The target is an antibiotic biosynthesis monooxygenase from Sphingopyxis, possibly a single domain of it. The binding site combines a helix near its N terminus, the loop leading into that helix and a neighbouring strand. The binder is a nanobody of 122 residues.

Target sequence: MILITGHVILTPEHRERMIALGAEHSARSRGEPGCLAHHCHIDAVPRQARDGSAYECLTFVEEWESVDAVRAHFALPAARAFVADMRALSPQPPAIRIYAAEDMTAKLMG

Starting nanobody: EVQLVESGGGLVQPGGSLRLSCAASGFTFSRAIFGWFRQAPGQEREFVALILRSADKTDYEDSAKGRFTISRDNAKNTVYLQMNSLKPEDTGVYFCAAFRISSRTGLASAYWGQGTQVTVSS

A model of the two together, with the target as the first chain:
């Protein structure tokens, strides 16, 4: 299983547009082969910039069956367009981390 | 239950015009963001236009600028897409979308209509 976490910084100017695009991206991604989960949220607690000012992020949490499913997802024109839109609308590129993950629920809660 | 129902699609010659409508129900219309997306055969659904809660705040994909106008009528709970100077590449199924954020959880959600066919051919 592959776990992906990501976020993109929202700006006041583009906040509603970025939310709409993120929601569309997440809804479309959930229908892709090998997507186990894909969710888009606004941070519950604003983040702090280096200068102490507050800002918001769109946060994504994704679960995928395999590396191949993730590679296919990243290759889709619509997914590439979403990343391009986020780069254009946010002051920084999307921040993403990708993990090979094992479900430990039964072993640890068991 | 959220429902979005598109209408106004049809067959039109290049250079012609169509006006799409999207009737919305099941939520507070004035608080939602709306968009139009289109899907050509064998292609992924693509962004066309967006209208924010403020009706004068709109956005368009590059090829639609100057030709298409998105608008909303809060009294009729309806979103419109006026399409002028239509081209064959505008052919596809046009979907209305509504976007909401849960104030409780922050979850961003998209709701879709069933689509209306637009065909531009000579």
């Amino acid at each position: 299983m592959i776990l992906i976490t990501g976020h993109v910084i929202l700006t006041p100017e583009h906040r509603e547009r970025m939310i709409a695009l993120g929601a569309e991206h997440s809804a479309r991604s959930r229908g892709e082969p090998g997507c186990l989960a894909h969710h888009c949220h606004i941070d519950a607690v604003p983040r702090q910039a280096r200068d102490g000012s507050a800002y918001e992020c769109l946060t994504f949490v994704e679960e995928w069956e395999s590396v191949d499913a993730v590679r296919a997802h990243f290759a889709l024109p619509a997914a590439r367009a979403f990343v391009a839109d986020m780069r254009a609308l946010s002051p920084q590129p999307p921040a993403i981390r990708i993990y090979a993950a094992e479900d430990m629920t039964a072993k640890l809660m068991g | 239950e959220v429902q979005l129902v598109e209408s106004g699609g049809g067959l039109v010659q290049p250079g012609g015009s169509l006006r799409l409508s999207c009737a919305a129900s099941g939520f507070t219309f004035s608080r939602a963001i709306f968009g139009w997306f289109r899907q050509a055969p064998g292609q992924e659904r693509e962004f066309v236009a967006l209208i924010l809660r403020s009706a004068d705040k709109t956005d368009y994909e590059d090829s639609a600028k100057g030709r298409f106008t998105i608008s909303r009528d809060n009294a009729k709970n309806t979103v419109y897409l006026q399409m002028n100077s239509l081209k064959p590449e505008d052919t596809g199924v046009y979907f209305c979308a509504a976007f909401r954020i849960s104030s409780r959880t922050g979850l961003a959600s998209a709701y879709w209509g069933q689509g209306t066919q637009v065909t531009v051919s000579s």

Numbering runs sequentially along each chain and follows no antibody convention. All structures and changes in binding described here are computational predictions, not experimental observations.

At the start, the nanobody's CDR3 makes backbone hydrogen bonds with target Cys40 and Ile42 on the strand, while CDR2 meets target Glu16 and Arg17 on the helix. Every edit is in the nanobody. Each variant is built on the running best, and its edits carry forward only if it ranks higher.

The first variant changes alanine 108 to arginine in CDR3. The alanine rests against target Cys40, and their backbones share a hydrogen bond. The variant ranks far lower than the starting design. No reliable binding pose emerges, probably because a long, charged side chain is hard to accommodate in the nonpolar space between helix and strand.

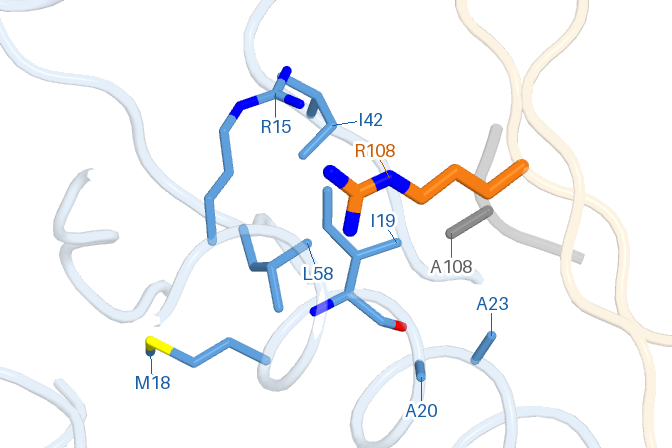
Alanine 108 to arginine, overlaid on the earlier pose, with the old side chain gray, the new one orange and target residues, including Ile19, Ala23 and Ile42, blue. In every panel, a dashed line is a polar contact in that particular model; the discussion ignores those that don't recur across predictions.

In CDR2, arginine 53 to histidine replaces a residue whose backbone hydrogen-bonds to target Glu16. The ranking is about the same. His53 has no lasting target contact, which suggests that the arginine contributes little.

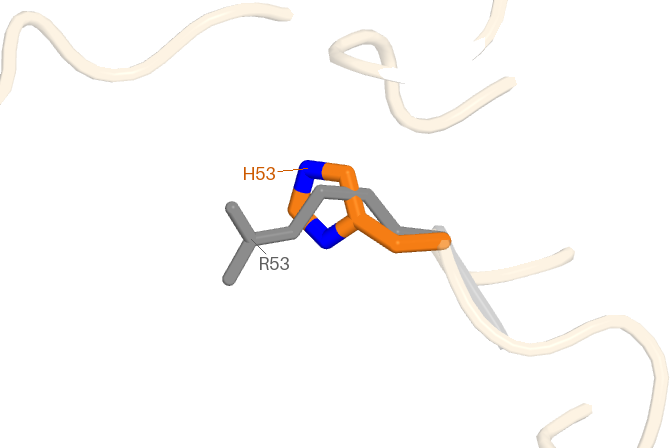
Arginine 53 to histidine, with the old binder overlaid on the new pose and no target residue near enough to draw.

Leucine 107 to threonine alters a CDR3 residue lying against target His41. This variant ranks lower and cannot be placed with confidence. Threonine may be too short to cover the histidine ring.

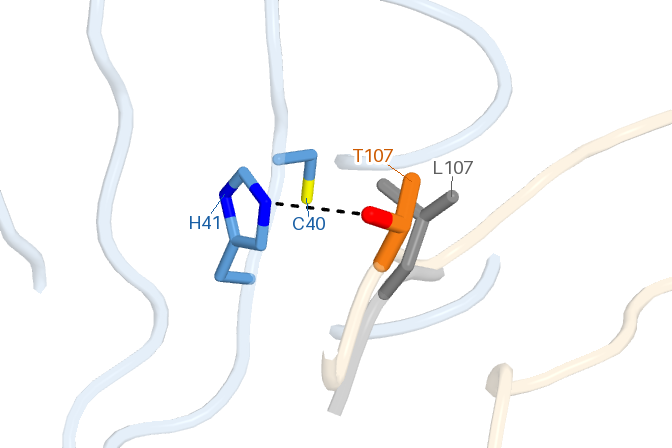
Leucine 107 to threonine, beside target Cys40 and His41.

Serine 109 to threonine adds a methyl group to a CDR3 residue that only grazes target Ala23. The variant ranks about level with the running best. Thr109 makes the same marginal contact, so the methyl seems to find nothing useful to cover.

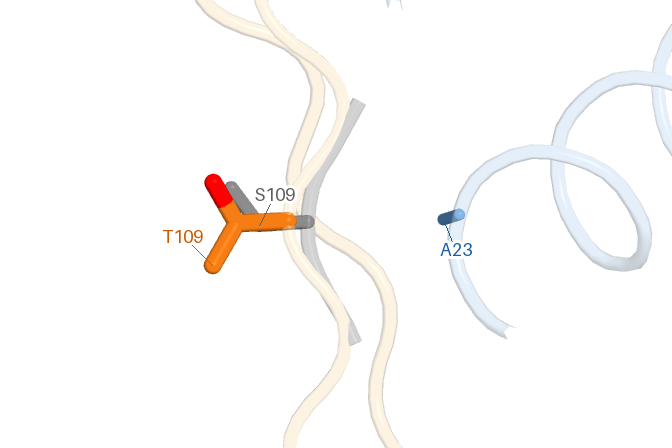
Serine 109 to threonine, near target Ala23.

Next door, alanine 110 to asparagine changes a residue that sits directly against target Ala23. The result ranks far lower, with no dependable pose. A close fit between two alanines probably leaves little room for a larger, polar amide.

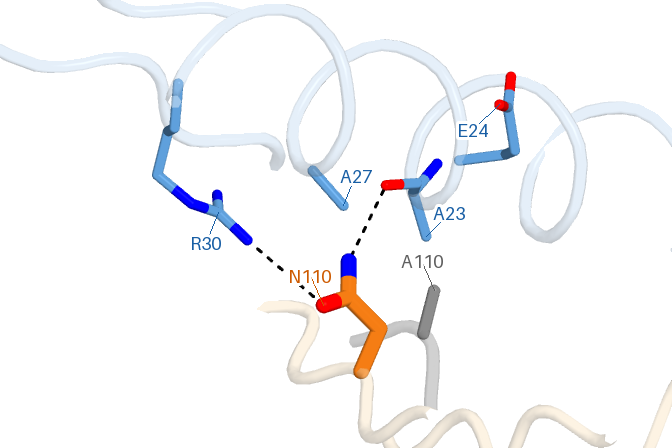
Alanine 110 to asparagine, with target Ala23, Glu24, Ala27 and Arg30.

Alanine 108 to leucine returns to the residue paired with target Cys40. This variant ranks higher and becomes the running best. Leu108 keeps the backbone bond and also reaches target Ile19 and Ala23, although binder Ile101 loses contact with target Ile42. Leucine appears to fill a hydrophobic space that is unsuited to arginine.

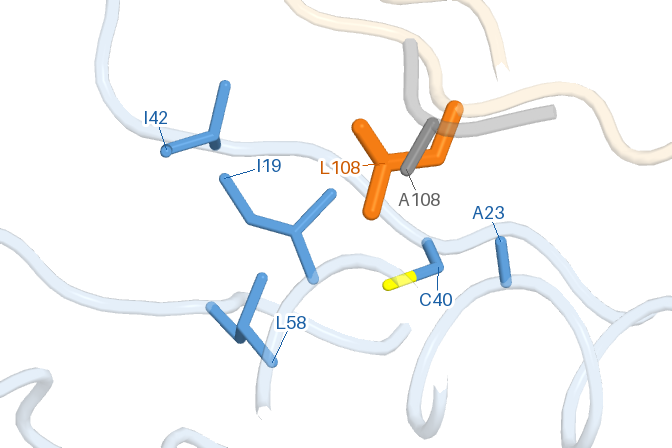
Alanine 108 to leucine, among target Ile19, Ala23, Cys40, Ile42 and Leu58.

Three CDR3 edits come together: isoleucine 101 to threonine, leucine 107 to tyrosine and alanine 110 to tyrosine. The old residues touch target Ile19, His41 and Ala23, respectively. The combination ranks far lower, and its placement is uncertain. Crowding at position 110 would fit the asparagine result, but any of the edits could contribute.

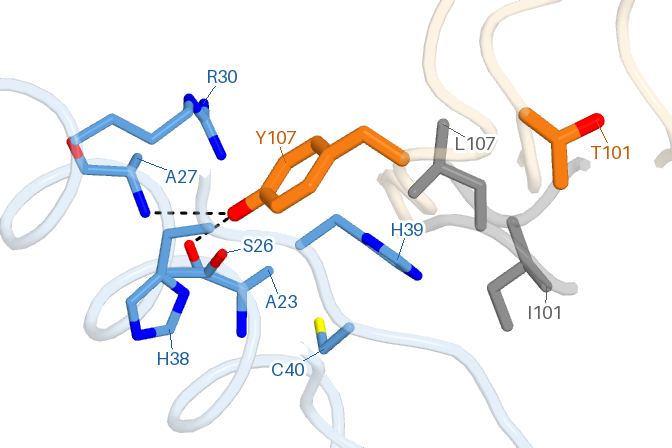
Leucine 107 to tyrosine and isoleucine 101 to threonine, with target residues including Ala23, His39 and Cys40.

Another variant combines aspartate 56 to serine, leucine 107 to glutamate and leucine 108 to valine. Asp56 in CDR2 has no stable contact, Leu107 touches target His41, and Leu108 meets target Ile19, Ala23 and Cys40. The variant ranks higher, so all three edits carry forward. Ser56 remains free, Glu107 still lies against His41, and Val108 retains Ile19, Cys40 and the backbone bond. These contacts do not explain the gain, and no single edit can take the credit.

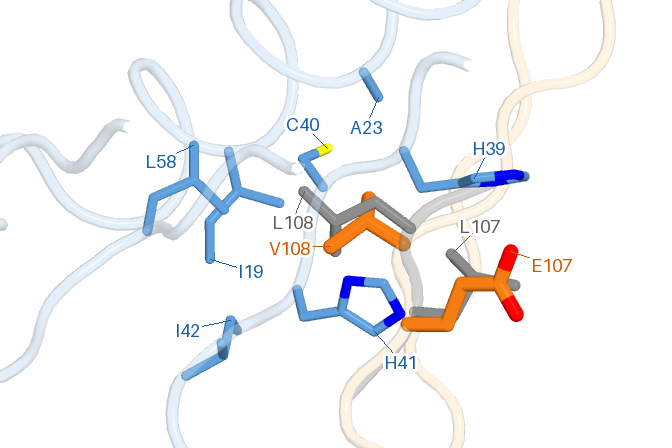
Leucine 108 to valine and leucine 107 to glutamate, with target residues including Ile19, Cys40 and His41.

Leucine 52 to tyrosine is then tried with glycine 106 to aspartate and alanine 110 to valine. Leu52 in CDR2 touches target Glu16, Gly106 bonds to the backbone of target Ile42, and Ala110 meets target Ala23. This set ranks far lower. All those contacts survive, and Asp106 also presses against Ile42, so the cause is unclear. Each edit adds bulk, which may strain the fit.

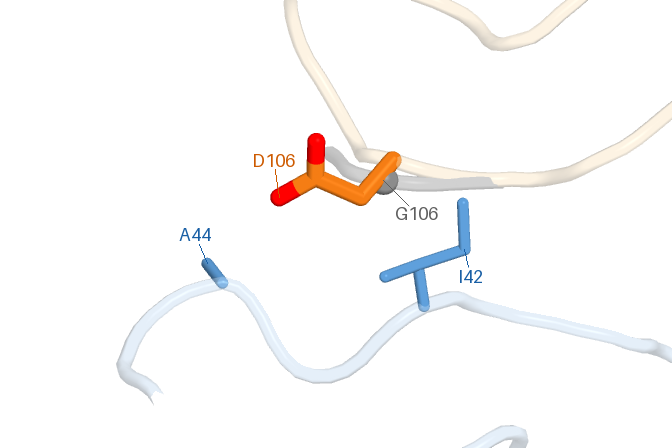
Glycine 106 to aspartate, beside target Ile42 and Ala44.

Threonine 105 to serine trims a CDR3 residue that brushes target His41 and Ile42. The ranking hardly moves. Serine brushes the same pair, suggesting that the methyl group is dispensable.

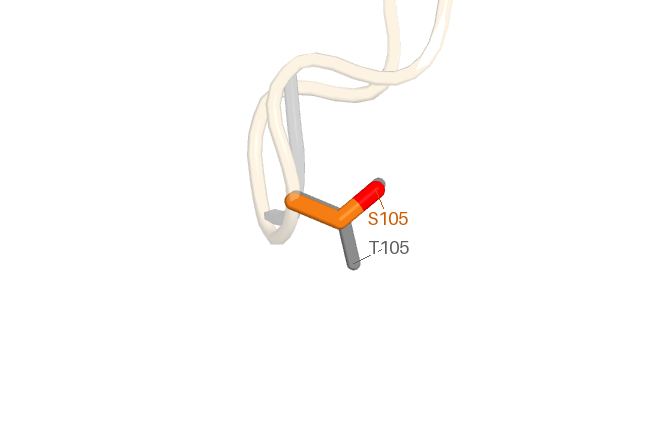
Threonine 105 to serine, with no target residue close enough to show.

In CDR2, leucine 50 to isoleucine reshapes a side chain that currently touches target Glu16. The variant ranks higher and takes over as the running best. Ile50 contacts both Glu16 and target Arg17. Nearby, binder Lys57 gains a salt bridge to Glu16 and a hydrogen bond to the backbone of target Pro12, while binder Ile101 leaves target Ile19. Branching closer to the backbone may seat CDR2 better against the helix.

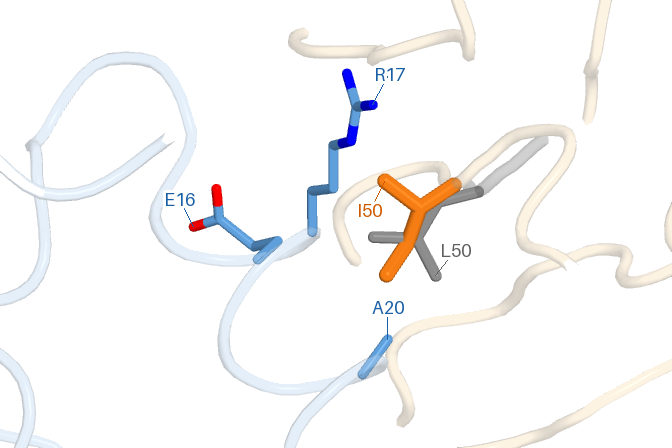
Leucine 50 to isoleucine, facing target Glu16, Arg17 and Ala20.

Isoleucine 50 to histidine puts a polar ring where the isoleucine meets target Glu16 and Arg17. It ranks far lower, and no convincing pose is found. Although these target residues have charged tips, their stems are hydrocarbon and probably suit an aliphatic partner better.

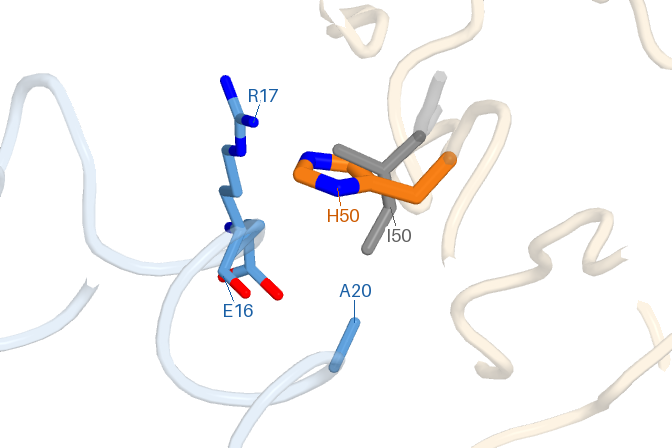
Isoleucine 50 to histidine, facing target Glu16, Arg17 and Ala20.

Isoleucine 50 to arginine brings a positive charge to the same contact. This too ranks far lower and lacks a reliable pose. Any attraction to target Glu16 is presumably outweighed by the cost of burying a long, charged group beside target Arg17.

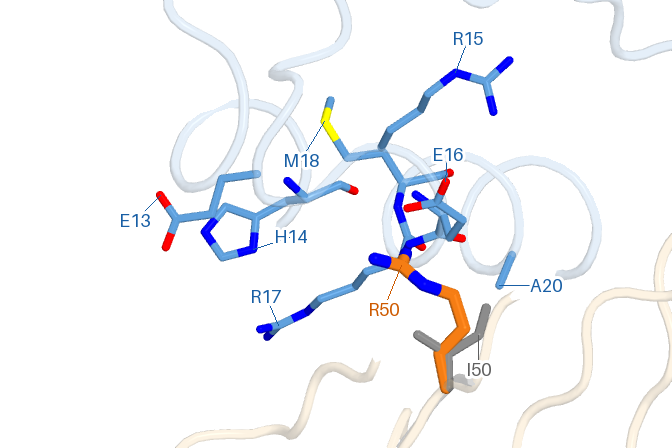
Isoleucine 50 to arginine, overlaid on the earlier pose, with target residues including Glu16, Arg17 and Ala20.

Isoleucine 50 to aspartate offers that patch a short, negative side chain. Again the variant ranks far lower, with no settled placement. Since both charges fare badly, the position appears to need nonpolar packing, and Ile50 stays.

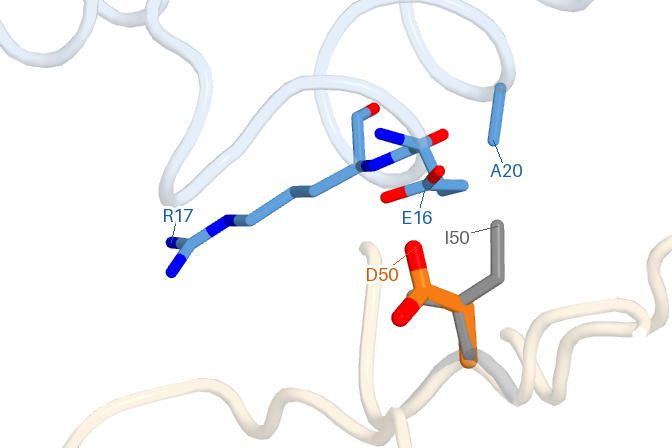
Isoleucine 50 to aspartate, overlaid on the earlier pose, with target Glu16, Arg17 and Ala20.

Back in CDR3, glutamate 107 to isoleucine replaces a residue that now hydrogen-bonds to target His39 and leans on target His41. The two designs rank about equally, so glutamate remains. Ile107 rests against His39, and that packing may make up for the lost interactions.

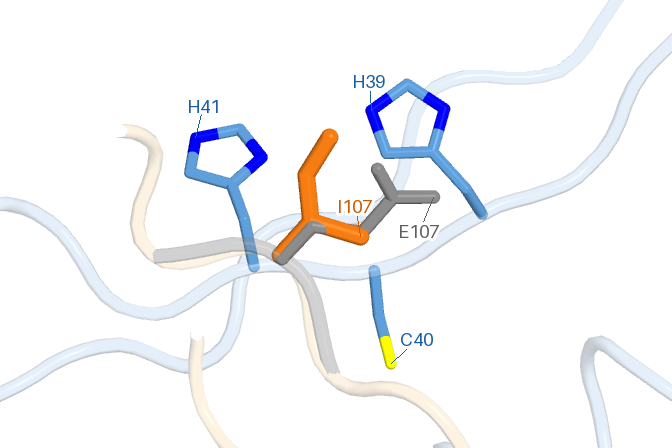
Glutamate 107 to isoleucine, along target His39, Cys40 and His41.

Phenylalanine 99 to tyrosine adds a hydroxyl to the CDR3 ring covering target Ala20 and Ala23. The variant ranks lower. Tyr99 covers both alanines, but binder Val108 loses the contact it makes with Ala23 in the running best. The hydroxyl may disturb this nonpolar cluster.

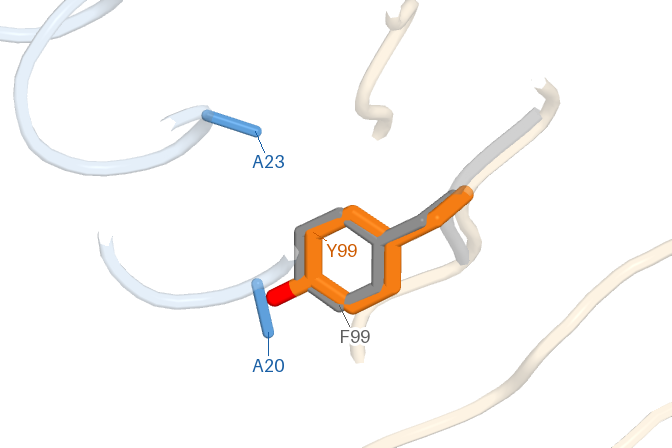
Phenylalanine 99 to tyrosine, over target Ala20 and Ala23.

Leucine 52 to glycine removes a CDR2 side chain lying against target Glu16. This ranks higher and becomes the running best. Gly52 scarcely reaches Glu16, while binder Ile33 in CDR1 gains contact with target Ile19 and framework Phe37 loses target Ala20. Removing bulk may let the helix settle more comfortably against the nanobody.

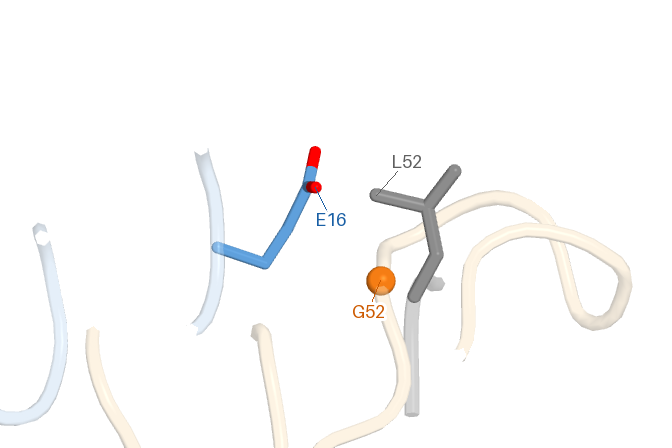
Leucine 52 to glycine, near target Glu16.

Alanine 55 to glycine, lysine 57 to tyrosine and glutamate 107 to isoleucine are made together. Ala55 has no regular partner, Lys57 bonds to target Pro12 and Glu16, and Glu107 engages target His39 and His41. The variant ranks far lower. Gly55 stays free, Ile107 only skims the strand, and Tyr57 lies against Glu16 and target Arg17 without lysine's salt bridge or hydrogen bond. Because Ile107 alone was neutral earlier, losing lysine is a plausible cause, though that edit is not isolated.

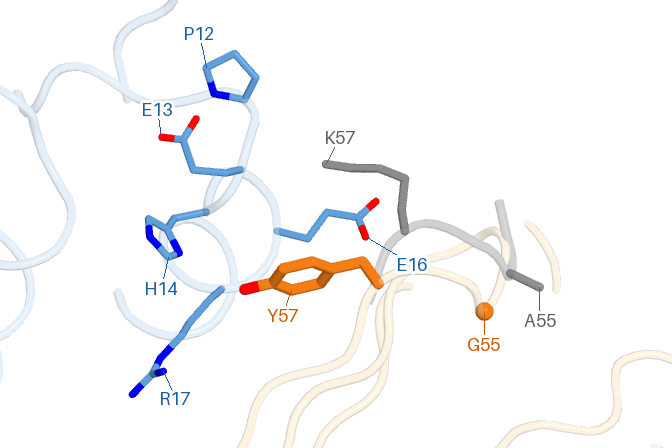
Lysine 57 to tyrosine and alanine 55 to glycine, with target residues including Pro12, Glu16 and Arg17.

A further variant joins isoleucine 50 to leucine, glycine 52 to serine and serine 103 to arginine. Ile50 now touches target Glu16, Arg17 and Ala20, Gly52 grazes Glu16, and Ser103 in CDR3 has no persistent contact. The combination ranks lower. Leu50 keeps only Glu16, Ser52 also meets it, Arg103 finds no partner, and binder Ile33 loses target Ile19. The edits probably undo some of the earlier CDR2 fit, although their effects cannot be separated.

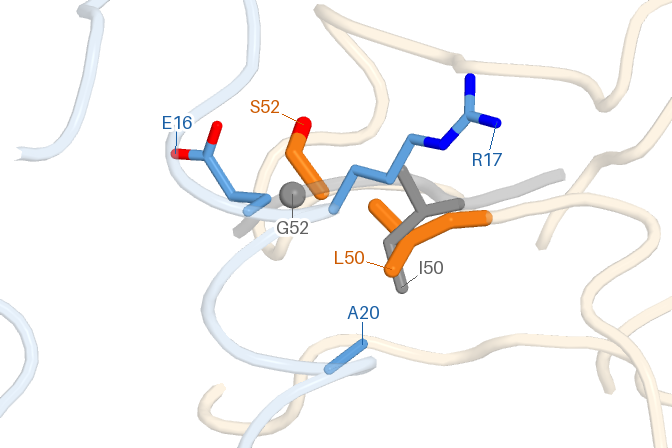
Isoleucine 50 to leucine and glycine 52 to serine, with target Glu16, Arg17 and Ala20.

The best design overall is the variant that introduced Gly52. It carries leucine 50 to isoleucine, leucine 52 to glycine, aspartate 56 to serine, leucine 107 to glutamate and alanine 108 to valine. It ranks far higher than the start, and its interface is predicted with confidence.

Final nanobody: EVQLVESGGGLVQPGGSLRLSCAASGFTFSRAIFGWFRQAPGQEREFVAIIGRSASKTDYEDSAKGRFTISRDNAKNTVYLQMNSLKPEDTGVYFCAAFRISSRTGEVSAYWGQGTQVTVSS

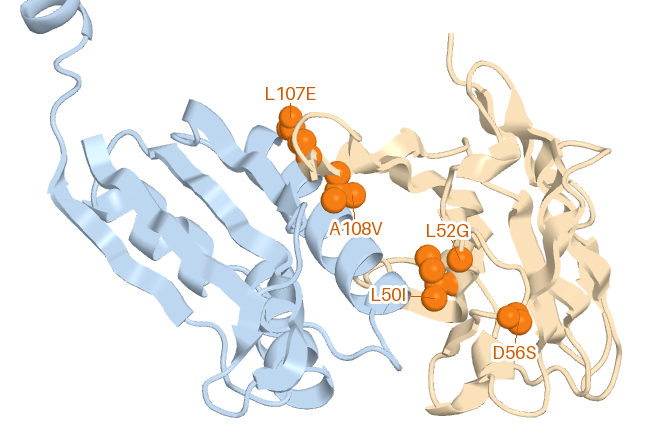
The final complex, with the target pale blue, the nanobody pale orange and side chains that differ from the start as orange spheres.

Against this target, the predictions favor a CDR3 that pairs with the strand through the backbones of binder positions 106 and 108. A medium hydrophobic residue at 108, valine or leucine, reaches across to the helix, where binder Phe99 and a small Ala110 cover target alanines. Binder position 107 accepts leucine, glutamate or isoleucine, and conservative edits at 105 and 109 matter little.

In CDR2, the predictions favor isoleucine at 50 and glycine at 52, with binder Lys57 and Asp59 matching the charges of target Glu16 and Arg17. They disfavor polar or charged residues at binder position 50, arginine at 108, threonine at 107, tyrosine at 99 and, probably, anything bulkier than alanine at 110.